# Side-chain swaps in a minibinder against UPF0235 protein JT06_07020

The target was UPF0235 protein JT06_07020 from Desulfobulbaceae.

Target sequence: METGESAMPCLTVQRDGTVGIWVYVQPRASKSGITGIHDGCLKLAITSPPVDNKANRAVAAFLADLFKISQKNIKLSSGDKSRRKLFILAGVTFAELQERIEPIVLRG

Starting binder: HRELSAEELDRLLQELHELQREAWRFYEAFRRRLKAKGASKAELEEMKRIYRSQNRQVVRLQIETAKKLQQQ

This is the structural model for those sequences.
Amino acid sequence: METGESAMPCLTVQRDGTVGIWVYVQPRASKSGITGIHDGCLKLAITSPPVDNKANRAVAAFLADLFKISQKNIKLSSGDKSRRKLFILAGVTFAELQERIEPIVLRG
Amino acid sequence: HRELSAEELDRLLQELHELQREAWRFYEAFRRRLKAKGASKAELEEMKRIYRSQNRQVVRLQIETAKKLQQQ
């Protein structure tokens, strides 16, 4: 019985019930995109430098498009100056997030 | 009275998040080792299935812990 329950190491449940996603940012990419799982984080290639507000906004924008939610529902919770970042996603369920990510990650 | 305090529940939730990351690291390292020793595709898929089952259980505990925190 394959359910929508988590098989993804990057998705966590926060104390308020919202879902967090761990992202490992890979800079210097020619194109933005998901490249796999790194150390339990969703590995995300970006074209910008990894450690400033532009990188954080680029990741948030990518996640918003990926999950079809408004960027205002995405907050950086940890890792402002780190390649390993925790983003909190409001207004979506764990199952919805897993459904969007699982086909992309599990192909590789 | 014997229920975990909000502080204890917060600590438990953080430990569950850490356990989730540690379980992935162990799985990835162990899978790599088995692959190097010539493990079959079926054996590697069984390891993935075990990891996924474990991760589901950890996430369920996170959900349950978060629910208890919200009842505080």

All structures and binding outcomes here were computed, not measured.

## W24R

The interface after W24R was predicted to be far less stable than in the starting design, our incumbent. On binder helix 1, W24 had rested against target P9, I37, D39 and G40. With arginine the binder could not be placed reliably, suggesting that this patch needed a broad ring rather than a flexible charge.

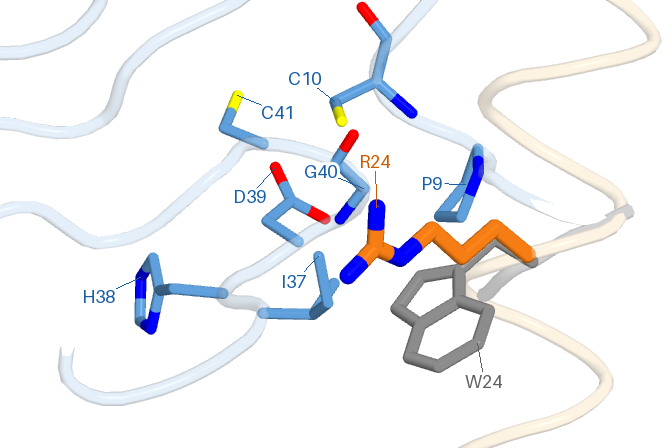
W24R overlaid on the earlier pose, with the old side chain gray, the new one orange and target residues, including P9, I37, D39 and G40, blue. Only one of the repeated predictions is pictured each time, with dashes for its possible hydrogen bonds; the text goes by what most predictions agree on, which may be fewer bonds.

## D10W and W24L

The D10W and W24L variant was modelled as a far weaker binder than the incumbent. On helix 1, W10 traded a salt bridge to target R15 for contacts with target Q14 and R15 and a hydrogen bond to the V13 backbone. L24 reached only target P9, and the pose shifted. Leucine was probably too small, though either swap could have been responsible.

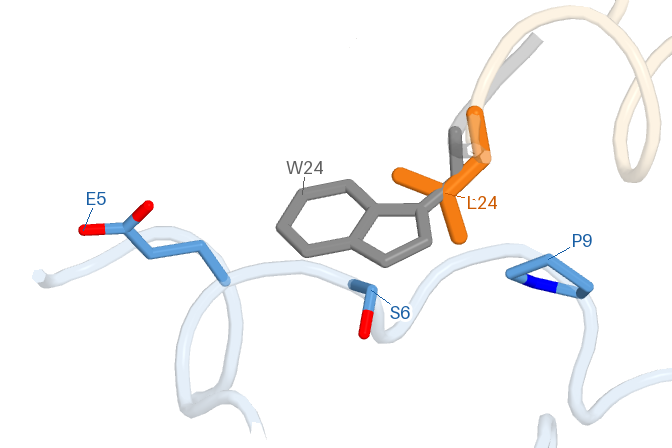
W24L near target E5, S6 and P9, with the old binder overlaid on the new pose.

## L13A and Q62R

Together, L13A and Q62R weakened predicted binding. On helix 1, alanine gave up leucine's contacts with target Q14 and R15. On helix 2, R62 hydrogen-bonded to the target backbone at M8 and L11 instead of V13. The binder shifted and lost its D10 salt bridge, and the new bonds apparently did not compensate.

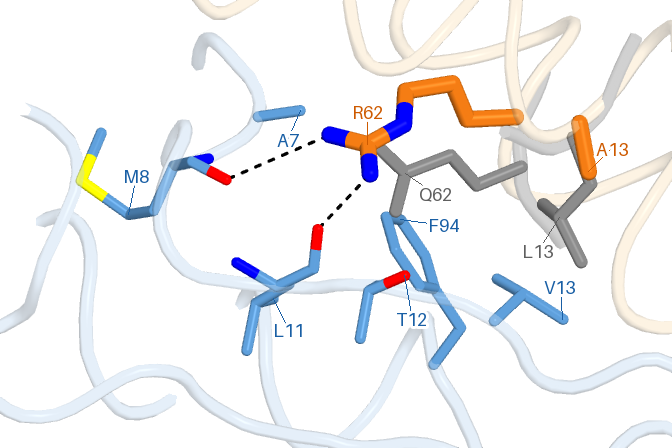
Q62R and L13A near target M8, L11, V13 and F94, with the old binder overlaid on the new pose.

## L13R

The L13R variant was expected to bind far less tightly than the incumbent. No dependable arrangement emerged. Leucine had lain against target Q14 and R15, so arginine likely spoiled that fit while bringing two positive charges together.

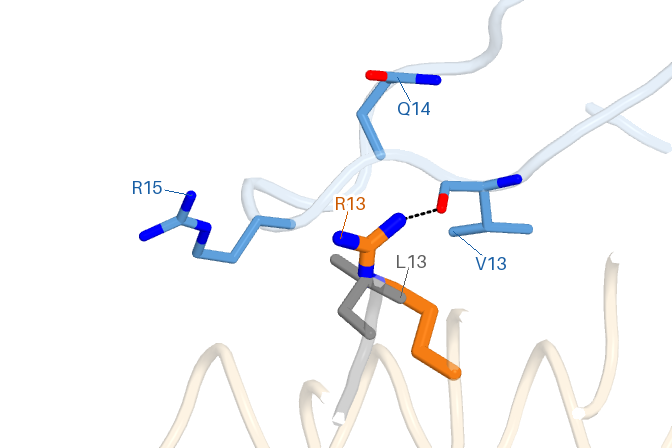
L13R beside target V13, Q14 and R15.

## Q62A

After Q62A, the modelled interface was far less stable. Binder Q62 had both touched target V13 and hydrogen-bonded to its backbone. A methyl group cannot make that bond, which may explain why the binder found no definite position.

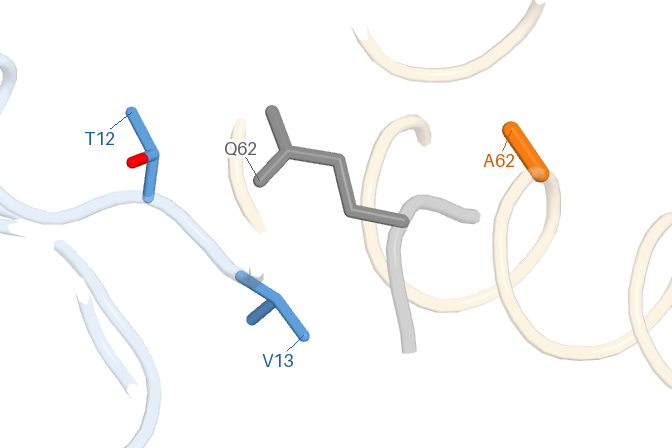
Q62A overlaid on the earlier pose, near target T12 and V13.

## Q20E

The Q20E variant was a far weaker predicted binder than the incumbent. On helix 1, Q20 had hydrogen-bonded to the backbone of target L11, and with glutamate the docking became uncertain. Glutamate keeps the shape but adds charge and lacks the amide's donor, so the donor probably mattered.

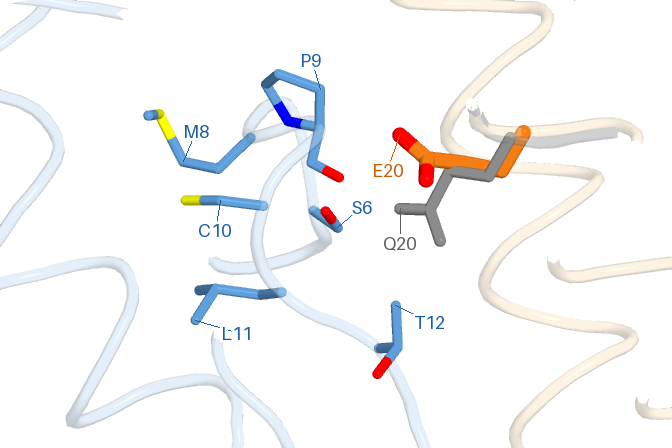
Q20E overlaid on the earlier pose, near target P9, C10 and L11.

## L69Q

L69Q sharply weakened computed binding. Near the end of helix 2, leucine had leaned on target R15, and the variant gave no convincing complex. A polar amide was presumably a poorer cover for the arginine's aliphatic stem.

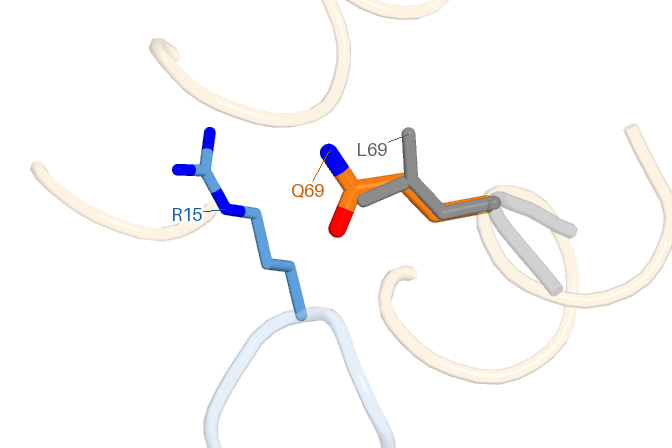
L69Q beside target R15.

## D10E and R60D

With D10E and R60D, the binder was predicted to hold the target far less tightly. D10 had paired with target R15, while R60 on helix 2 had no lasting partner. The longer acid or the charge reversal might have been at fault, but without a reliable structure the contacts could not say.

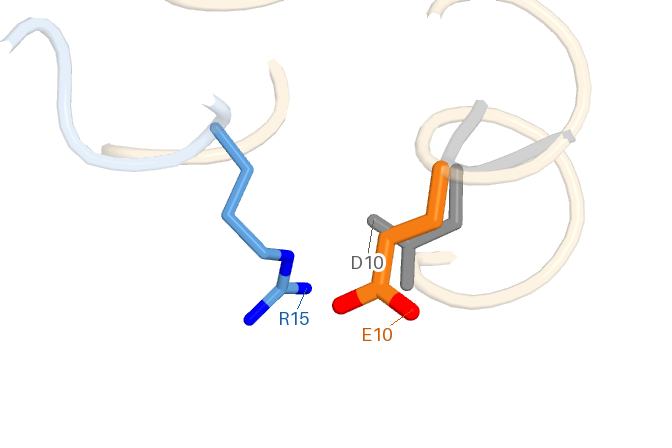
D10E overlaid on the earlier pose, beside target R15.

## K37A

The interface after K37A was predicted to be about as stable as before. Neither lysine nor alanine at this helix 1 position engaged the target consistently, which fitted the neutral result. The swap was not kept.

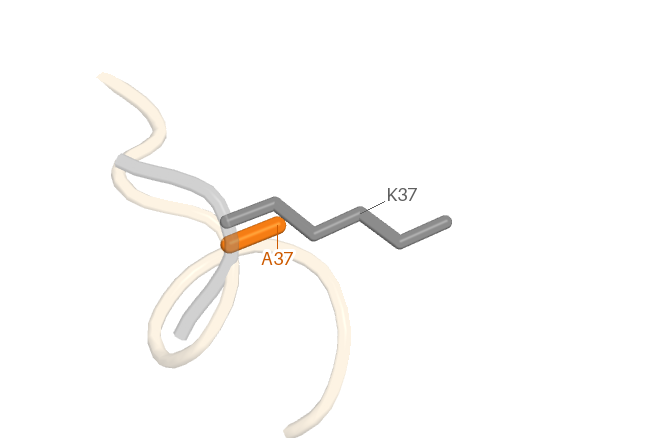
K37A, with no target residue near enough to draw.

## Y51W and A66Y

The Y51W and A66Y variant was computed to be a far weaker binder than the incumbent. On helix 2, Y51 had only grazed target A7 and P9, while A66 sat against target R15. The variant had no clear binding mode. Crowding at position 66 seemed plausible, but neither swap was tested alone.

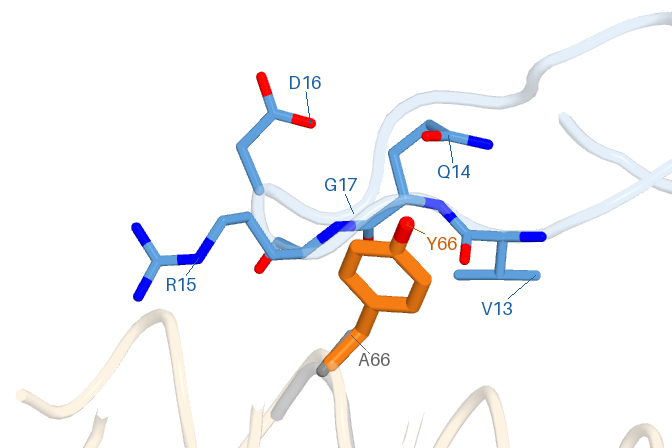
A66Y overlaid on the earlier pose, near target Q14, R15 and D16.

## V59P

V59P weakened predicted binding. Proline kept valine's contact with target F94 and added target S6 and A7, but the binder moved, and its H17 lost a hydrogen bond to the target V13 backbone. Lacking a backbone NH, proline may have distorted helix 2.

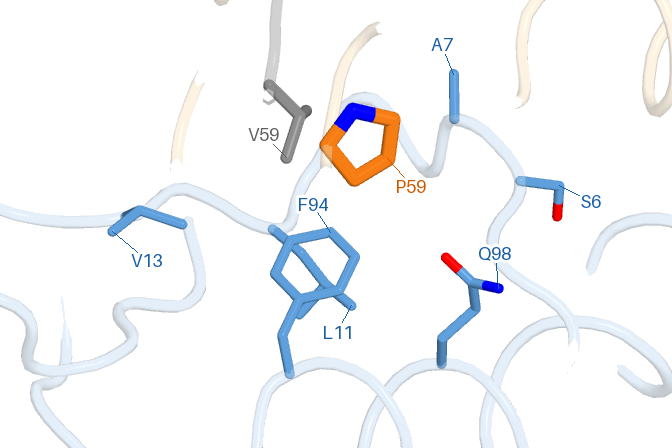
V59P near target S6, A7 and F94.

## D10L

The D10L variant was expected to bind far less tightly than the incumbent. Leucine could not form the salt bridge to target R15, and the binder's placement became doubtful. This single swap argued that the charge pair mattered, consistent with the earlier D10W variant.

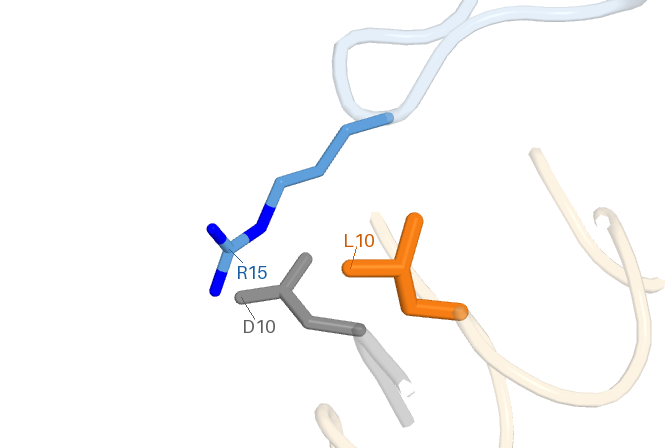
D10L beside target R15.

## Q20Y

After Q20Y, the computed interface was far less stable. No trustworthy complex emerged, and the bulky ring probably could not reproduce glutamine's bond to the target L11 backbone. Taken with Q20E, this suggested a need for both the amide's size and its chemistry.

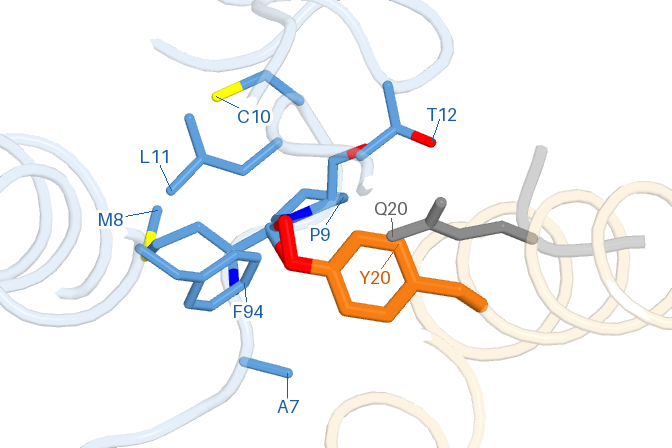
Q20Y near target M8, P9, L11 and F94.

## L13W and A66G

The L13W and A66G variant was modelled as a far weaker binder. Both original residues had touched target R15, one from each helix, and the variant did not dock convincingly. Tryptophan may have crowded the site, or glycine may have loosened helix 2.

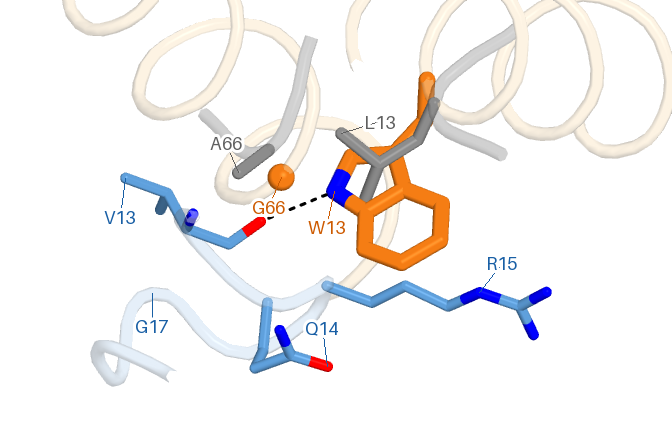
L13W and A66G around target V13, Q14, R15 and G17.

## R21Q and V59Y

R21Q with V59Y greatly weakened predicted binding. On helix 1, R21 had lacked a steady partner, whereas Q21 bonded to the target P9 backbone and touched G40. Y59 kept target F94 and added A7 and V13. However, the pose shifted and binder W24 lost target G40, so the extra contacts may have reflected a poorer overall fit.

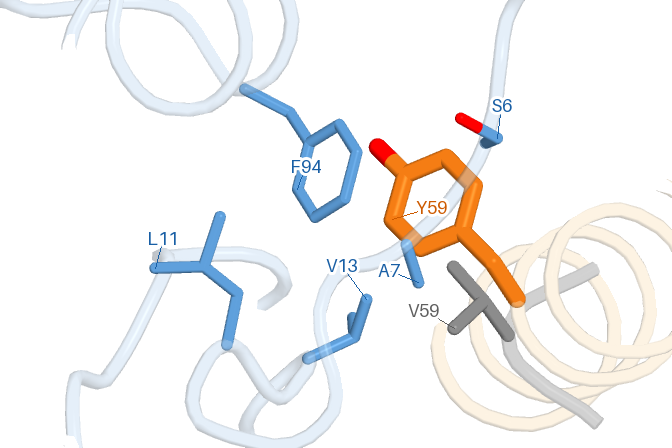
V59Y near target A7, V13 and F94.

## R21G and I63L

The R21G and I63L variant was predicted to bind far less tightly than the incumbent, still the starting design. On helix 2, I63 had rested on target V13, but the variant's geometry was unresolved. Glycine may have destabilized helix 1, or leucine may have fitted poorly.

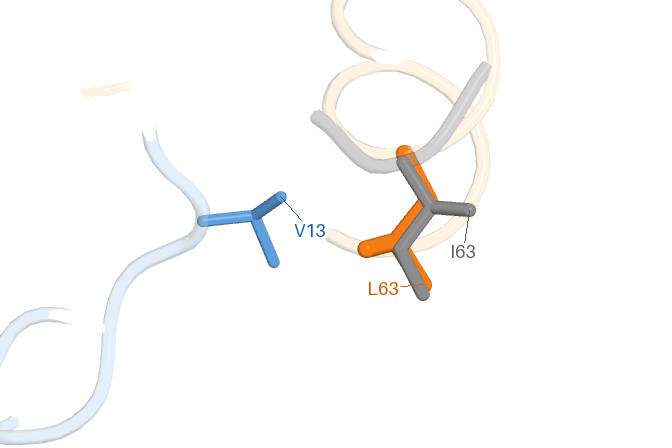
I63L overlaid on the earlier pose, beside target V13.

## R52V and N55F

The interface after R52V and N55F was predicted to be more stable, and this variant became the incumbent. On helix 2, N55 had hydrogen-bonded to the target M8 backbone, whereas F55 nestled against target A7, M8 and F94. R52 had lain against target A7, while V52 only brushed E5, S6 and A7. Binder Q20 also gained a bond to the target P9 backbone. Covering a nonpolar patch with a ring was an attractive explanation, although the two swaps were never separated.

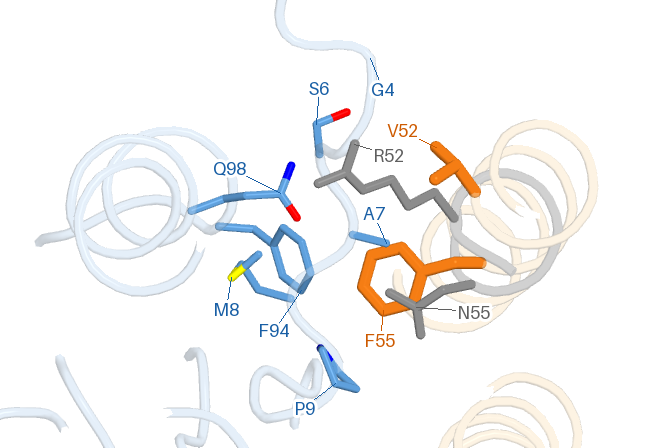
N55F and R52V near target A7, M8, P9 and F94.

## R21Q and L69W

Adding R21Q and L69W gave a far weaker predicted binder than the new incumbent. In that incumbent, R21 formed a salt bridge with target D39, close to the like-charged target R84, and L69 still covered target R15. The variant could not be positioned with confidence. Losing the bridge, crowding R15, or both could have been the cause.

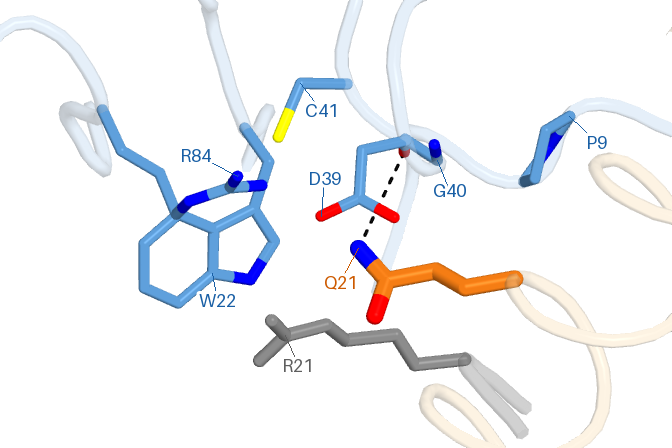
R21Q near target D39, G40 and R84.

## I63R

I63R improved predicted binding and was kept. Isoleucine had sat against target V13, whereas arginine only skimmed V13 and F94, and binder R21 gained a contact with target R84. These contacts did not readily explain the gain.

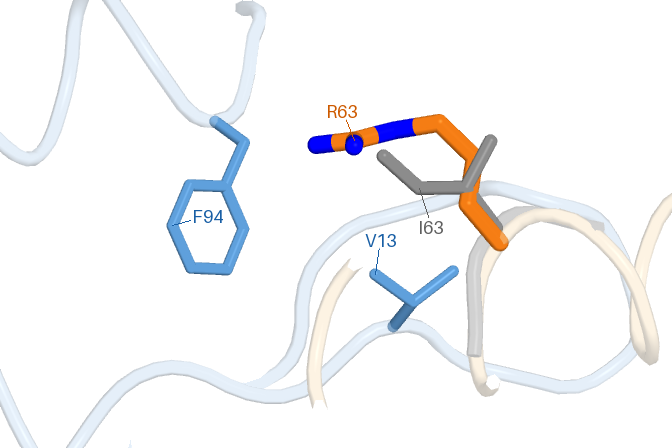
I63R near target V13 and F94.

## What this target wants from a binder

The best design carried R52V, N55F and I63R. It had a confidently modelled interface and was predicted to bind far better than the start.

Final binder: HRELSAEELDRLLQELHELQREAWRFYEAFRRRLKAKGASKAELEEMKRIYVSQFRQVVRLQRETAKKLQQQ

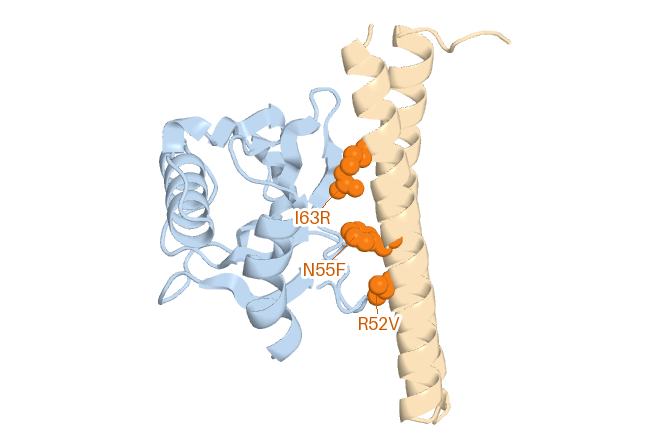
The final complex, with the target pale blue, the binder pale orange and side chains changed from the start as orange spheres.

The predictions favored a binder that hydrogen-bonded to the target's backbone, with glutamine at 20 for P9 and L11 and glutamine at 62 for V13. Binder H17 and Q70 also bonded to that backbone but were never varied. Around target R15, the preferred set was aspartate at 10, leucines at 13 and 69 and, on weaker evidence, alanine at 66.

They also favored tryptophan at 24 across target P9, I37, D39 and G40, with binder R21 and R25 pairing with D39. Near target A7, M8 and F94, the best combination was phenylalanine at 55 with valines at 52 and 59. Arginine was preferred to isoleucine at 63, for unclear reasons.

The swaps to avoid were those that removed the amides at 20 or 62, the acid at 10 or the ring at 24, made the leucines beside target R15 polar, or put proline within helix 2. New contacts alone were a poor guide, since every variant that gained them in a shifted pose was predicted to bind more weakly.